# Substitutions in a nanobody designed against a 2OG-Fe(II) oxygenase

Target, a 2OG-Fe(II) oxygenase from an Alphaproteobacteria bacterium: MSELPGPPIPTFVVWENAFTPDELDKLIAFGDGLAADTATLKSADSDGAIRLDIRVTQTAWMPPSEQSKWIYDRVQRVARNLNDKSYEFDLRGFSENFQYTIYHGTEGGHYDWHVDHGPLKQQRKFSISVQLSDASDYEGCDLEFHAGNKIETAPRTRGAVIAFPSYVLHRVTPCTRGTRKALVAWTTGPKLR

Starting nanobody (VHH): QVQLQESGGGLVQAGDSLRLSCAASGRTSSLNSMGWFRQAPGKEREFVAGILLSGDWTHYADFVKGRFTISRDNVKNTVYLQMNSLKPEDTAVYYCAAAEVFLLKFKEEEFDYWGQGTQVTVSS

A model of the two together, with the target as the first chain:
């Protein structure tokens, strides 16, 4: 009797050569020009549980446009390739604007343990994070995944595209110095018929 | 779910202008792309123009670029096709279509919802 099925399903997958350095510079320059807001998410519990500050980030909408179309095309192609070699979800494209995110060490930027798929975001299937900052530009701010009994950490390599199922528990650890910039996207799954 | 209703078609003379409207109703918050297709008698349905409902991206077929303009009114959940300098070869049924995802090339098979169409007839 076969003892185990094929290789274990990975917690996340990575593509490291999706962008040239010049393309990353152009992406950052475009993202820095977007109207930014502070995203703060706090947990609340009607049973009197202590409210915690779950997220402190600076975010900006990046809608599809003549200027961002190449970003949407590239991320979609990379996400499809990563998916085809791993989870094989039925991906339908993007139905949410990309988020340009910035974690500042001056404010302890972070996003505590969460999943991207939820009651209000049931369409999300595949979560994507594009590492924009050079690893030497910041400290802390690691993208970590809860993989059963251990924590797995994504690479910090500039230009790495990290993708994972939207139901995977993950966090961005507190930024202790400098600034981490990333582009975040979520694919949409199949429609019910 | 989502219903699309075209209006504004009719009979005009070559050189005239028409403005088509497509009103979306139902679960319209799920829509991110809309577009116009047309089908002349005996021909396959072909892409005319497309627009994203957020951002500022539009796309036009080569044969209508410069004469037609697609626009939107997100408050009314309506997309318009302004057709200027009409020619007899523009005679067709014009269909509105919509999709839940952002479309870049506006391929016919990527659209989720279709209207019933509105007739545009351009006489010499």
């Amino acid at each position: 009797m076969s003892e185990l099925p094929g290789p274990p399903i990975p917690t996340f997958v990575v593509w490291e050569n999706a962008f040239t350095p010049d393309e990353l510079d152009k992406l950052i320059a475009f993202g820095d020009g977007l109207a930014a807001d502070t995203a703060t998410l706090k947990s609340a519990d009607s049973d009197g549980a202590i409210r915690l500050d779950i997220r402190v980030t600076q975010t900006a909408w990046m809608p599809p446009s003549e200027q961002s179309k190449w970003i949407y095309d590239r991320v979609q192609r990379v996400a499809r390739n990563l998916n085809d070699k791993s989870y094989e979800f039925d991906l339908r494209g993007f139905s949410e604007n990309f988020q340009y995110t910035i974690y500042h060490g001056t404010e302890g930027g972070h996003y505590d343990w969460h999943v991207d798929h939820g009651p209000l975001k049931q369409q999300r299937k595949f979560s994507i994070s594009v590492q924009l900052s050079d690893a030497s530009d910041y400290e802390g701010c690691d993208l970590e995944f809860h993989a059963g009994n251990k924590i797995e950490t994504a690479p910090r390599t500039r230009g790495a595209v990290i993708a994972f199922p939207s139901y995977v528990l993950h966090r961005v650890t507190p930024c202790t110095r400098g600034t981490r910039k990333a582009l975040v996207a979520w694919t949409t799954g199949p429609k019910l018929r | 779910q989502v219903q699309l209703q075209e209006s504004g078609g009719g009979l005009v003379q070559a050189g005239d202008s028409l403005r088509l409207s497509c009103a979306a109703s139902g679960r319209t918050s799920s829509l991110n792309s809309m577009g116009w297709f047309r089908q002349a008698p005996g021909k396959e349905r072909e892409f005319v123009a497309g627009i994203l409902l957020s951002g500022d991206w539009t796309h036009y077929a080569d044969f209508v670029k410069g004469r037609f303009t697609i626009s939107r009114d997100n408050v009314k959940n309506t997309v318009y096709l302004q057709m200027n300098s009409l020619k007899p070869e523009d005679t067709a049924v014009y269909y509105c279509a919509a999709a839940e995802v952002f479309l870049l090339k506006f391929k016919e098979e990527e659209f989720d919802y279709w209207g019933q169409g509105t007739q545009v007839t351009v006489s010499s």

The modelled site comprised a target loop (P63 to E66), a helix bearing K69, Y72, D73 and Q76, and a strand and loop running from R92 to N97. From the binder's CDR2, L52, D56 and W57 met the P64 loop. In CDR3, V101 and F102 lay along the strand, with a backbone hydrogen bond from F102 to target F94, and L104 reached the helix. Numbering is sequential along each chain and follows no antibody scheme.

All structures and binding effects are computed estimates that only experiments could confirm.

## 1. Position 32

N to D at position 32, in CDR1, was predicted to diminish binding sharply, and the start was retained. N32 had hydrogen-bonded to the backbone of target S95, whereas the variant could not be placed reliably. D cannot donate a side-chain hydrogen bond and would bring negative charge near target E96; either might have contributed.

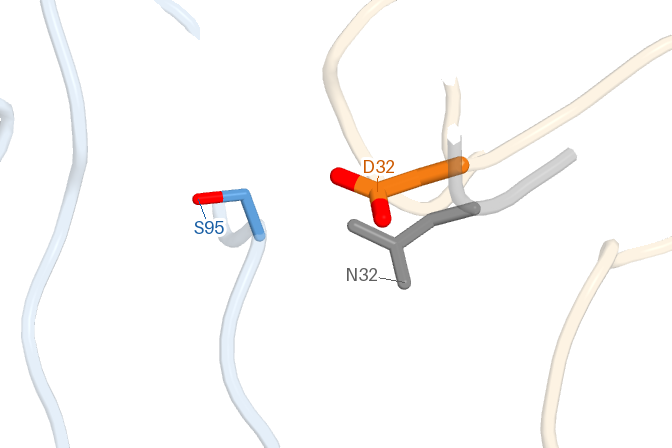
N to D at binder position 32 beside target S95, with the old side chain gray, the new one orange and target residues blue. Here and below, any dashes link polar atoms that lie close in one sampled model; only those that persist from model to model count as bonds in the text.

## 2. Position 105

With K to N at position 105, in CDR3, computed binding went up, making this the best design so far. K105 had no persistent contact, and N105 only grazed target K69 and D73. Binder L104 gained contact with target Y72, while binder D56 drew away from target S65. Removing a positive charge near K69 may have helped CDR3 settle against the helix.

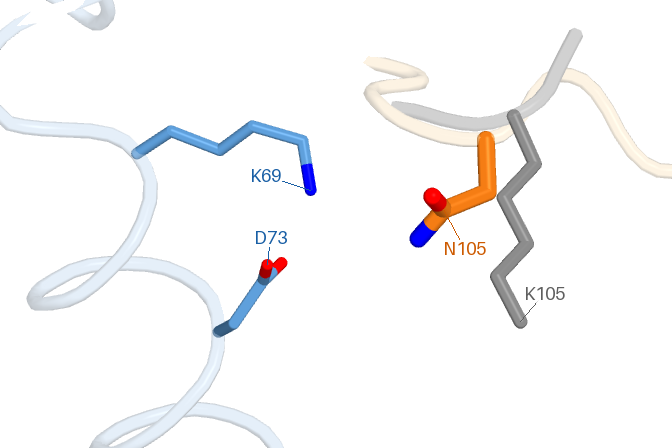
K to N at binder position 105, with target K69 and D73.

## 3. Positions 32, 56, 101 and 104

This design combined N to Q at position 32, D to Y at 56, V to I at 101 and L to Y at 104. It ranked worse and was dropped. Q32 kept the hydrogen bond to target S95, and Y56 lay more fully against target P64, S65 and E66. However, I101 lost target T188, Y104 lost target Y72, and binder L52 left P64. The larger side chains may have fitted less well, though none could be singled out.

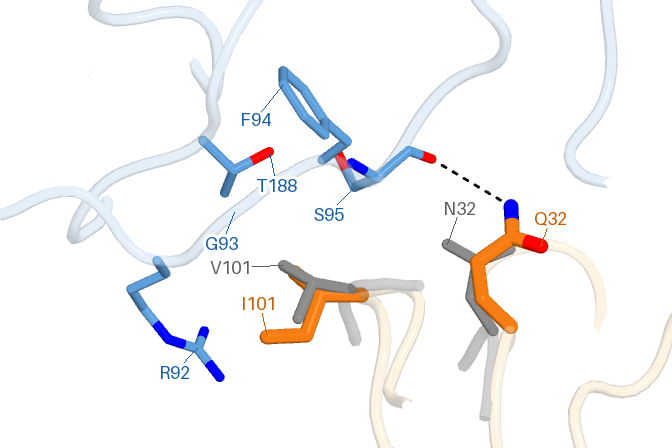
V to I at binder position 101 and N to Q at 32, with target R92 to S95 and T188.

## 4. Positions 52 and 54

L to F at position 52 and S to N at 54, both in CDR2, were predicted to improve binding, and both were carried forward. F52 rested on target P64 as L52 had, and N54 brushed target P63, P64 and N97. Binder D56 regained a backbone hydrogen bond to P64. Binder L104 added one to target K69 and reached Q76, although binder F102 lost target Y72, S95 and E96. Aromatic rings stack well on proline, but the credit belonged to the pair.

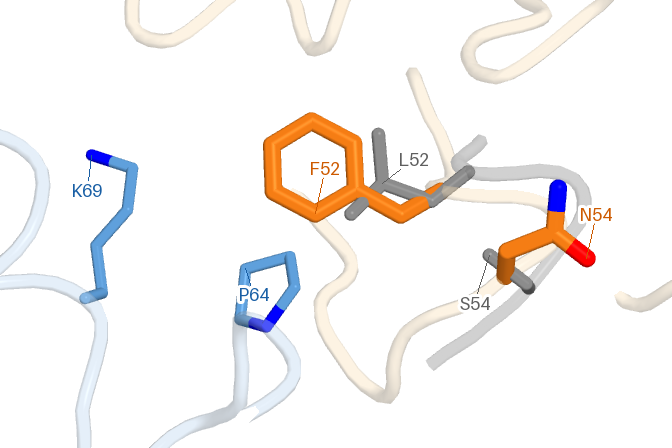
L to F at binder position 52 and S to N at 54, with target P64 and K69.

## 5. Positions 52 and 104

F to D at position 52, together with L to I at 104, scored far below the best design so far and was discarded. No reliable binding mode emerged. F52 had covered target P64, and L104 had spanned target K69, Y72, D73 and Q76. A carboxylate is a poor cover for proline, but either substitution could have caused the drop.

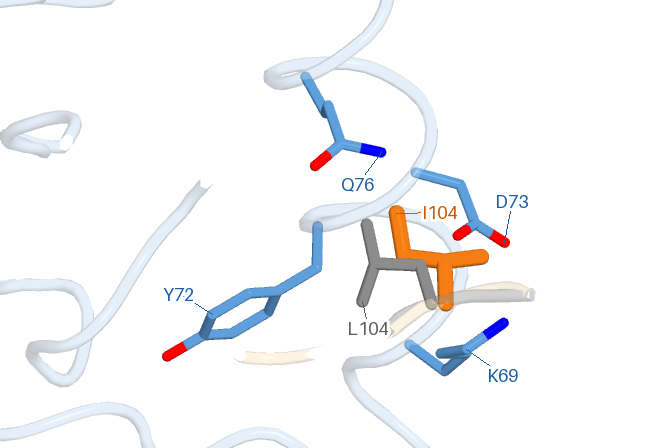
L to I at binder position 104, laid onto the earlier design's pose, with target K69, Y72, D73 and Q76.

## 6. Position 104

L to I at position 104, now alone, sent computed binding steeply down and was not kept. I104 still met target K69, Y72 and D73, but lost Q76 and the backbone hydrogen bond to K69. Binder F102 recovered target Y72, S95 and E96, evidently without compensating. Isoleucine branches closer to the backbone, which may have been awkward among these neighbours. The previous result therefore could not be pinned on D52.

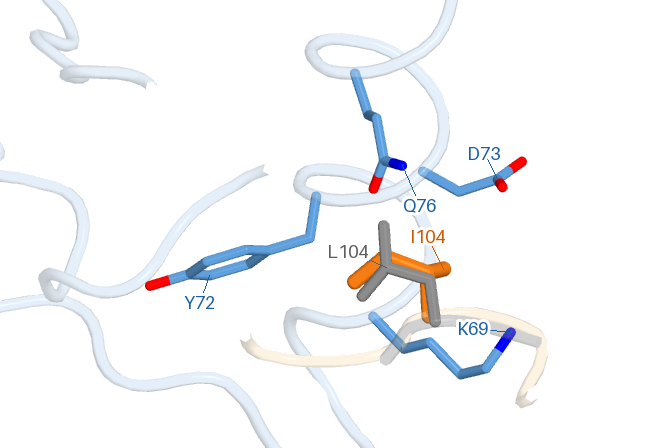
L to I at binder position 104, with target K69, Y72, D73 and Q76.

## 7. Position 109

E to D at position 109, in CDR3, left computed binding essentially unchanged and was not adopted. Neither acidic side chain made lasting contact with the target, so shortening it probably mattered little.

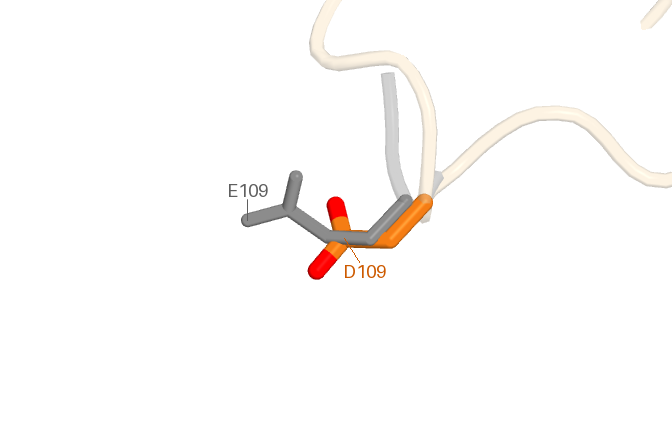
E to D at binder position 109, with no target residue close enough to draw.

## 8. Positions 57 and 100

The design with W to F at position 57 and E to R at 100 ranked level with the best design so far, which was retained. F57 lay against target E66 and K69 as W57 had, suggesting that a smaller ring sufficed. Position 100 only skimmed target S95 with either charge, and binder V101 lost target R92.

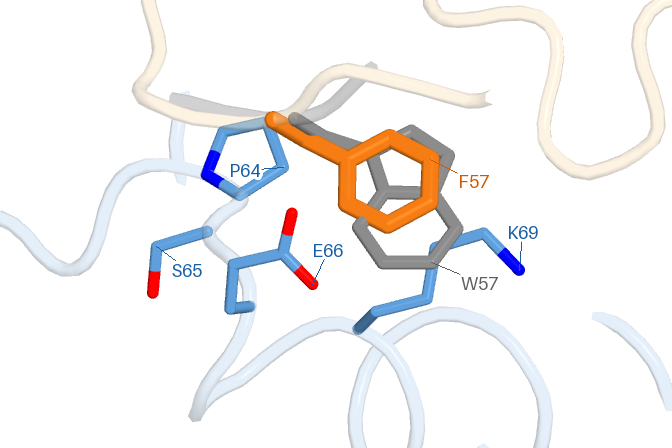
W to F at binder position 57, with target P64, S65, E66 and K69.

## 9. Positions 57, 102, 104 and 109

W to F at position 57, F to I at 102, L to I at 104 and E to D at 109 were together predicted to boost binding, giving a new best design so far. F57 moved from target E66 and K69 to P64 and S65. I102 kept target P64 and the backbone hydrogen bond to F94, and added Y72 and E96. I104 held only target K69 and Y72, and D109 stayed clear. Binder N105 gained a hydrogen bond to target D73, while binder D56 lost its bond to P64.

I104 had been costly alone, so its effect apparently depended on context. The smaller residue at 102 may have accommodated it, but that substitution was never isolated.

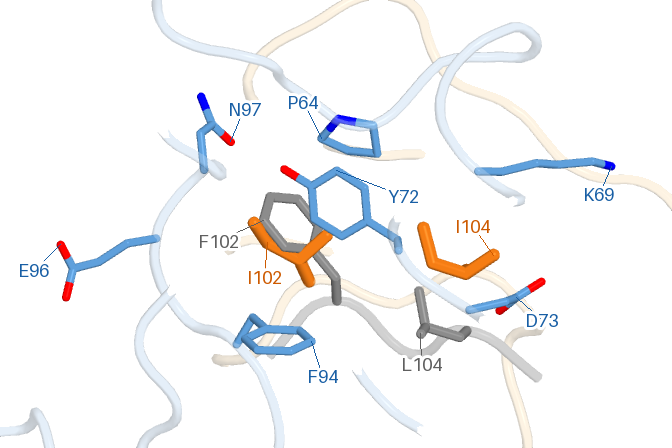
F to I at binder position 102 and L to I at 104, with target residues including P64, K69, Y72 and F94.

## 10. Positions 52, 57, 58 and 104

Computed binding fell sharply with F to Y at position 52, F to I at 57, T to D at 58 and I to K at 104, and the set was rejected. The binder shifted. Y52 stayed on target P64, I57 exchanged P64 for E66, and D58 lost a faint contact with E66. K104 formed a salt bridge with target D73 but left K69 and Y72, and binder N105 lost its bond to D73. Binder N54 and D56 gained backbone hydrogen bonds to target N97 and P64, respectively. The new polar contacts apparently could not offset the lost nonpolar ones.

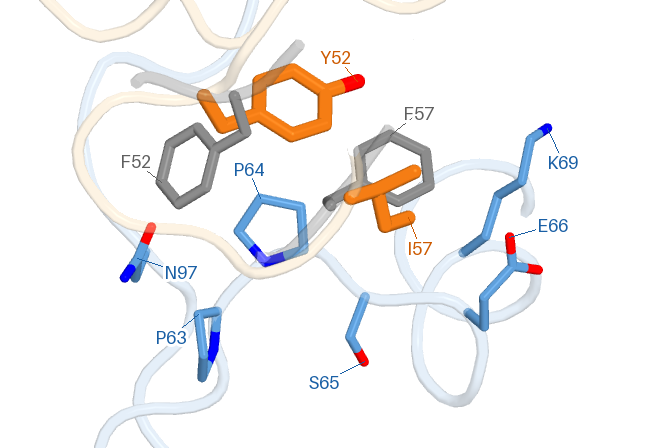
F to I at binder position 57 and F to Y at 52, with target P63 to E66, K69 and N97.

## 11. Positions 57 and 101

F to H at position 57 with V to I at 101 ranked far worse and was set aside. H57 kept target P64 and S65, while I101 kept target R92 and F94 but lost G93. So small a change in contacts did not explain the size of the drop. A more polar ring at 57 or crowding at 101 could have contributed.

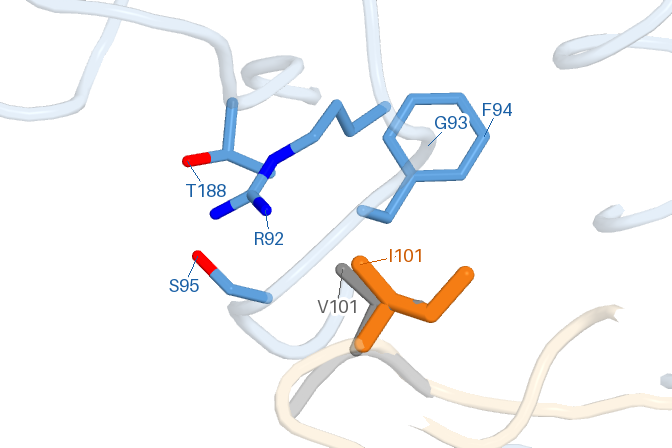
V to I at binder position 101, with target R92 to S95 and T188.

## 12. Positions 58, 101, 102 and 104

T to F at position 58, V to P at 101, I to H at 102 and I to K at 104 were predicted to impair binding severely, and none was kept. The model found no dependable placement. The old CDR3 side chains had formed a nonpolar surface against the target's strand and helix. Proline restricts the backbone, and H and K add polarity, so several causes were plausible.

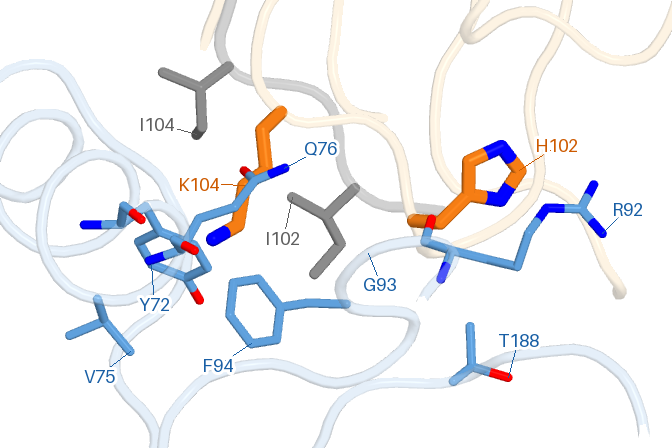
I to K at binder position 104 and I to H at 102, laid onto the earlier design's pose, with target residues including Y72, Q76 and F94.

## 13. Position 101

V to G at position 101 scored above the best design so far and replaced it. V101 had lain against target R92, G93 and F94, whereas G101 only brushed R92, F94 and T188. Binder I102 traded target Y72 for N97, binder E110 gained a salt bridge with target R80, and binder N32 lost its hydrogen bond to target S95. Less bulk or a freer backbone may have let CDR3 seat better, consistent with the poorer ranking of the designs carrying I or P here.

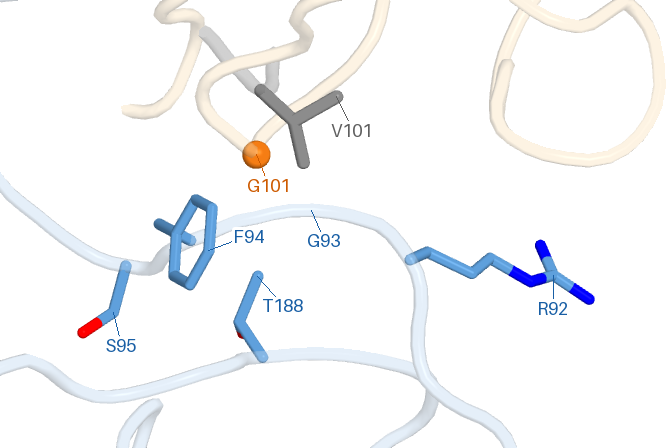
V to G at binder position 101, with target R92 to S95 and T188.

## 14. Position 104

Reverting I to L at position 104 drove computed binding far down, so I104 stayed. L104 kept target Y72 but moved from K69 to Q76. Binder F57 lost target P64, binder I102 lost target N97, and binder N105 lost its hydrogen bond to target D73. The preference seen in design 6 had reversed, suggesting that the better isomer depended on the surrounding binder residues.

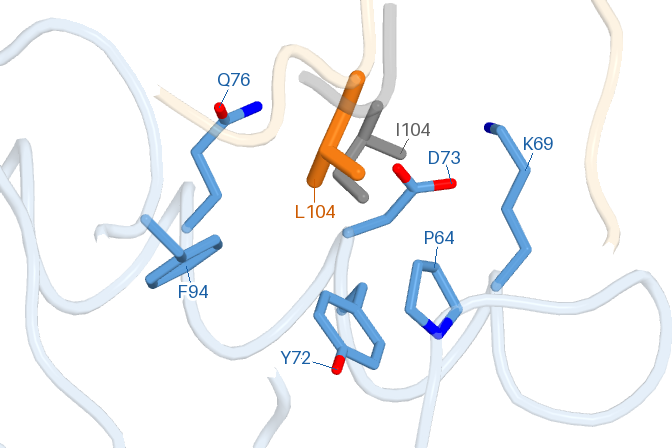
I to L at binder position 104, with target residues including K69, Y72, D73 and Q76.

## 15. Position 58

T to I at position 58, in CDR2, made no real difference to predicted binding and was not adopted. Both side chains merely grazed target E66, as expected at the edge of an interface. Binder N105 gained a hydrogen bond to target Q76 without evident benefit.

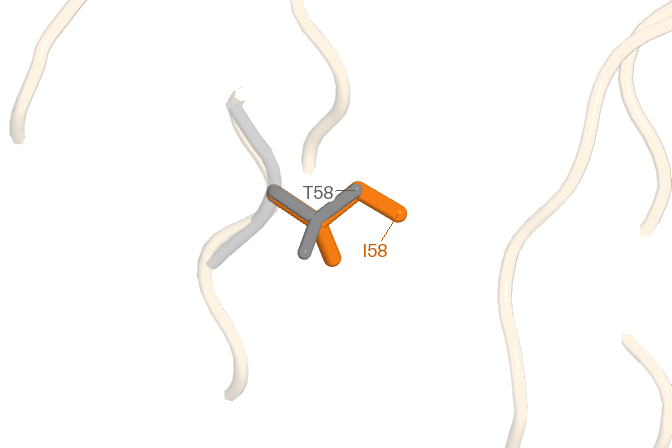
T to I at binder position 58, with no target residue close enough to draw.

## 16. Position 105

With N to S at position 105, the design scored about the same, and N105 was retained. A hydrogen bond to target D73 gave way to one with Q76. The helix apparently offered a partner for either small polar side chain.

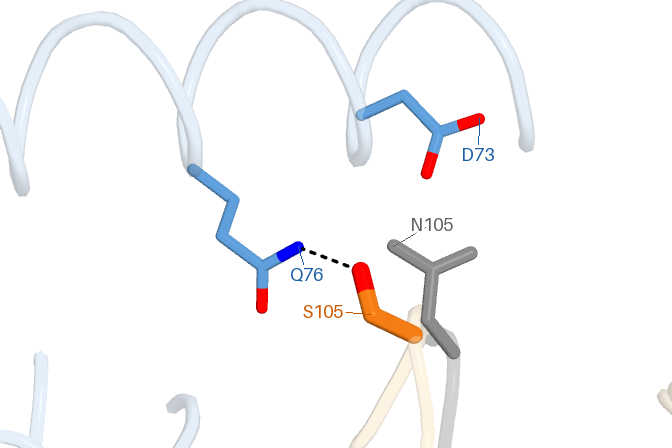
N to S at binder position 105, with target D73 and Q76.

## 17. Position 102

I to Y at position 102 was predicted to diminish binding greatly and was discarded. I102 had sat among target P64, F94, E96 and N97, with its backbone bonded to F94; the variant could not be positioned with confidence. Earlier designs had accommodated F here, so the added hydroxyl or the altered surroundings may have mattered more than the ring itself.

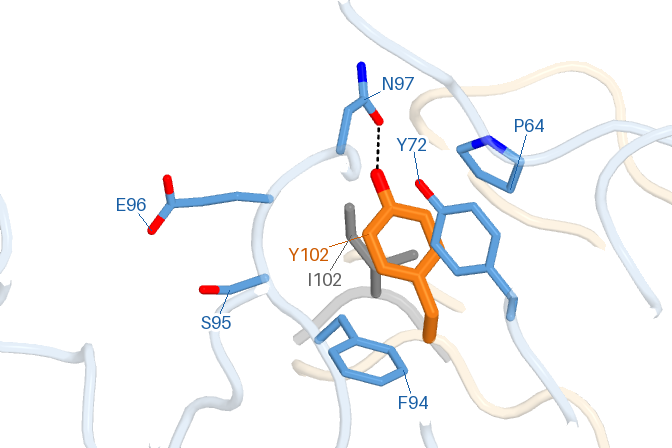
I to Y at binder position 102, with target P64, Y72 and F94 to N97.

## 18. Position 109

D to W at position 109 left the ranking much as it was and was not kept. Both residues only skimmed target R92. Tolerance of such different side chains suggested that this position faced mostly solvent.

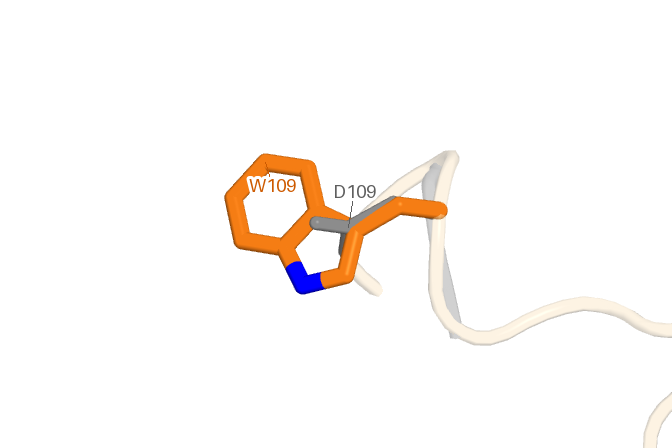
D to W at binder position 109, with no target residue close enough to draw.

## The best design and the target's preferences

Design 13 was the best overall, with a confidently modelled interface and predicted binding far above the start. It carried F52, N54, F57, G101, I102, I104, N105 and D109.

Final sequence: QVQLQESGGGLVQAGDSLRLSCAASGRTSSLNSMGWFRQAPGKEREFVAGIFLNGDFTHYADFVKGRFTISRDNVKNTVYLQMNSLKPEDTAVYYCAAAEGILINFKEDEFDYWGQGTQVTVSS

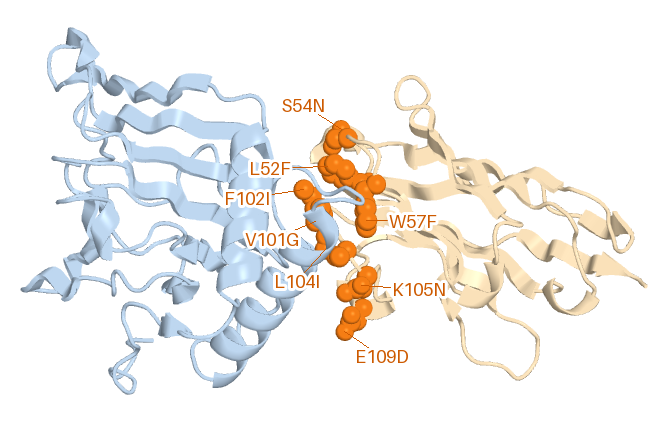
The final complex, with the target pale blue, the binder pale orange and side chains that differ from the start as orange spheres.

The predictions favored a largely nonpolar binder core: F52 and F57 over target P64, I102 between P64 and F94 with a backbone hydrogen bond to F94, and I104 against target K69 and Y72. The first three arrived in combinations, so their separate contributions remained uncertain. Glycine was favored over valine at 101, beside the target strand.

At the rim, the predictions favored a small polar residue, N or S, at 105 near target D73 and Q76. Binder E110 and D112 formed modelled salt bridges with target R80 and R92, while binder R27 lay near the like charge of target K191; none of these three was varied. Position 109 tolerated very different side chains, and 58 accepted T or I.

The predictions argued against D at 32 and Y at 102 and, less firmly, against bulk at 101 or charge at 52 and 104. They favored choosing position 104 together with its neighbours, since even exchanging L and I was costly in either direction when done alone.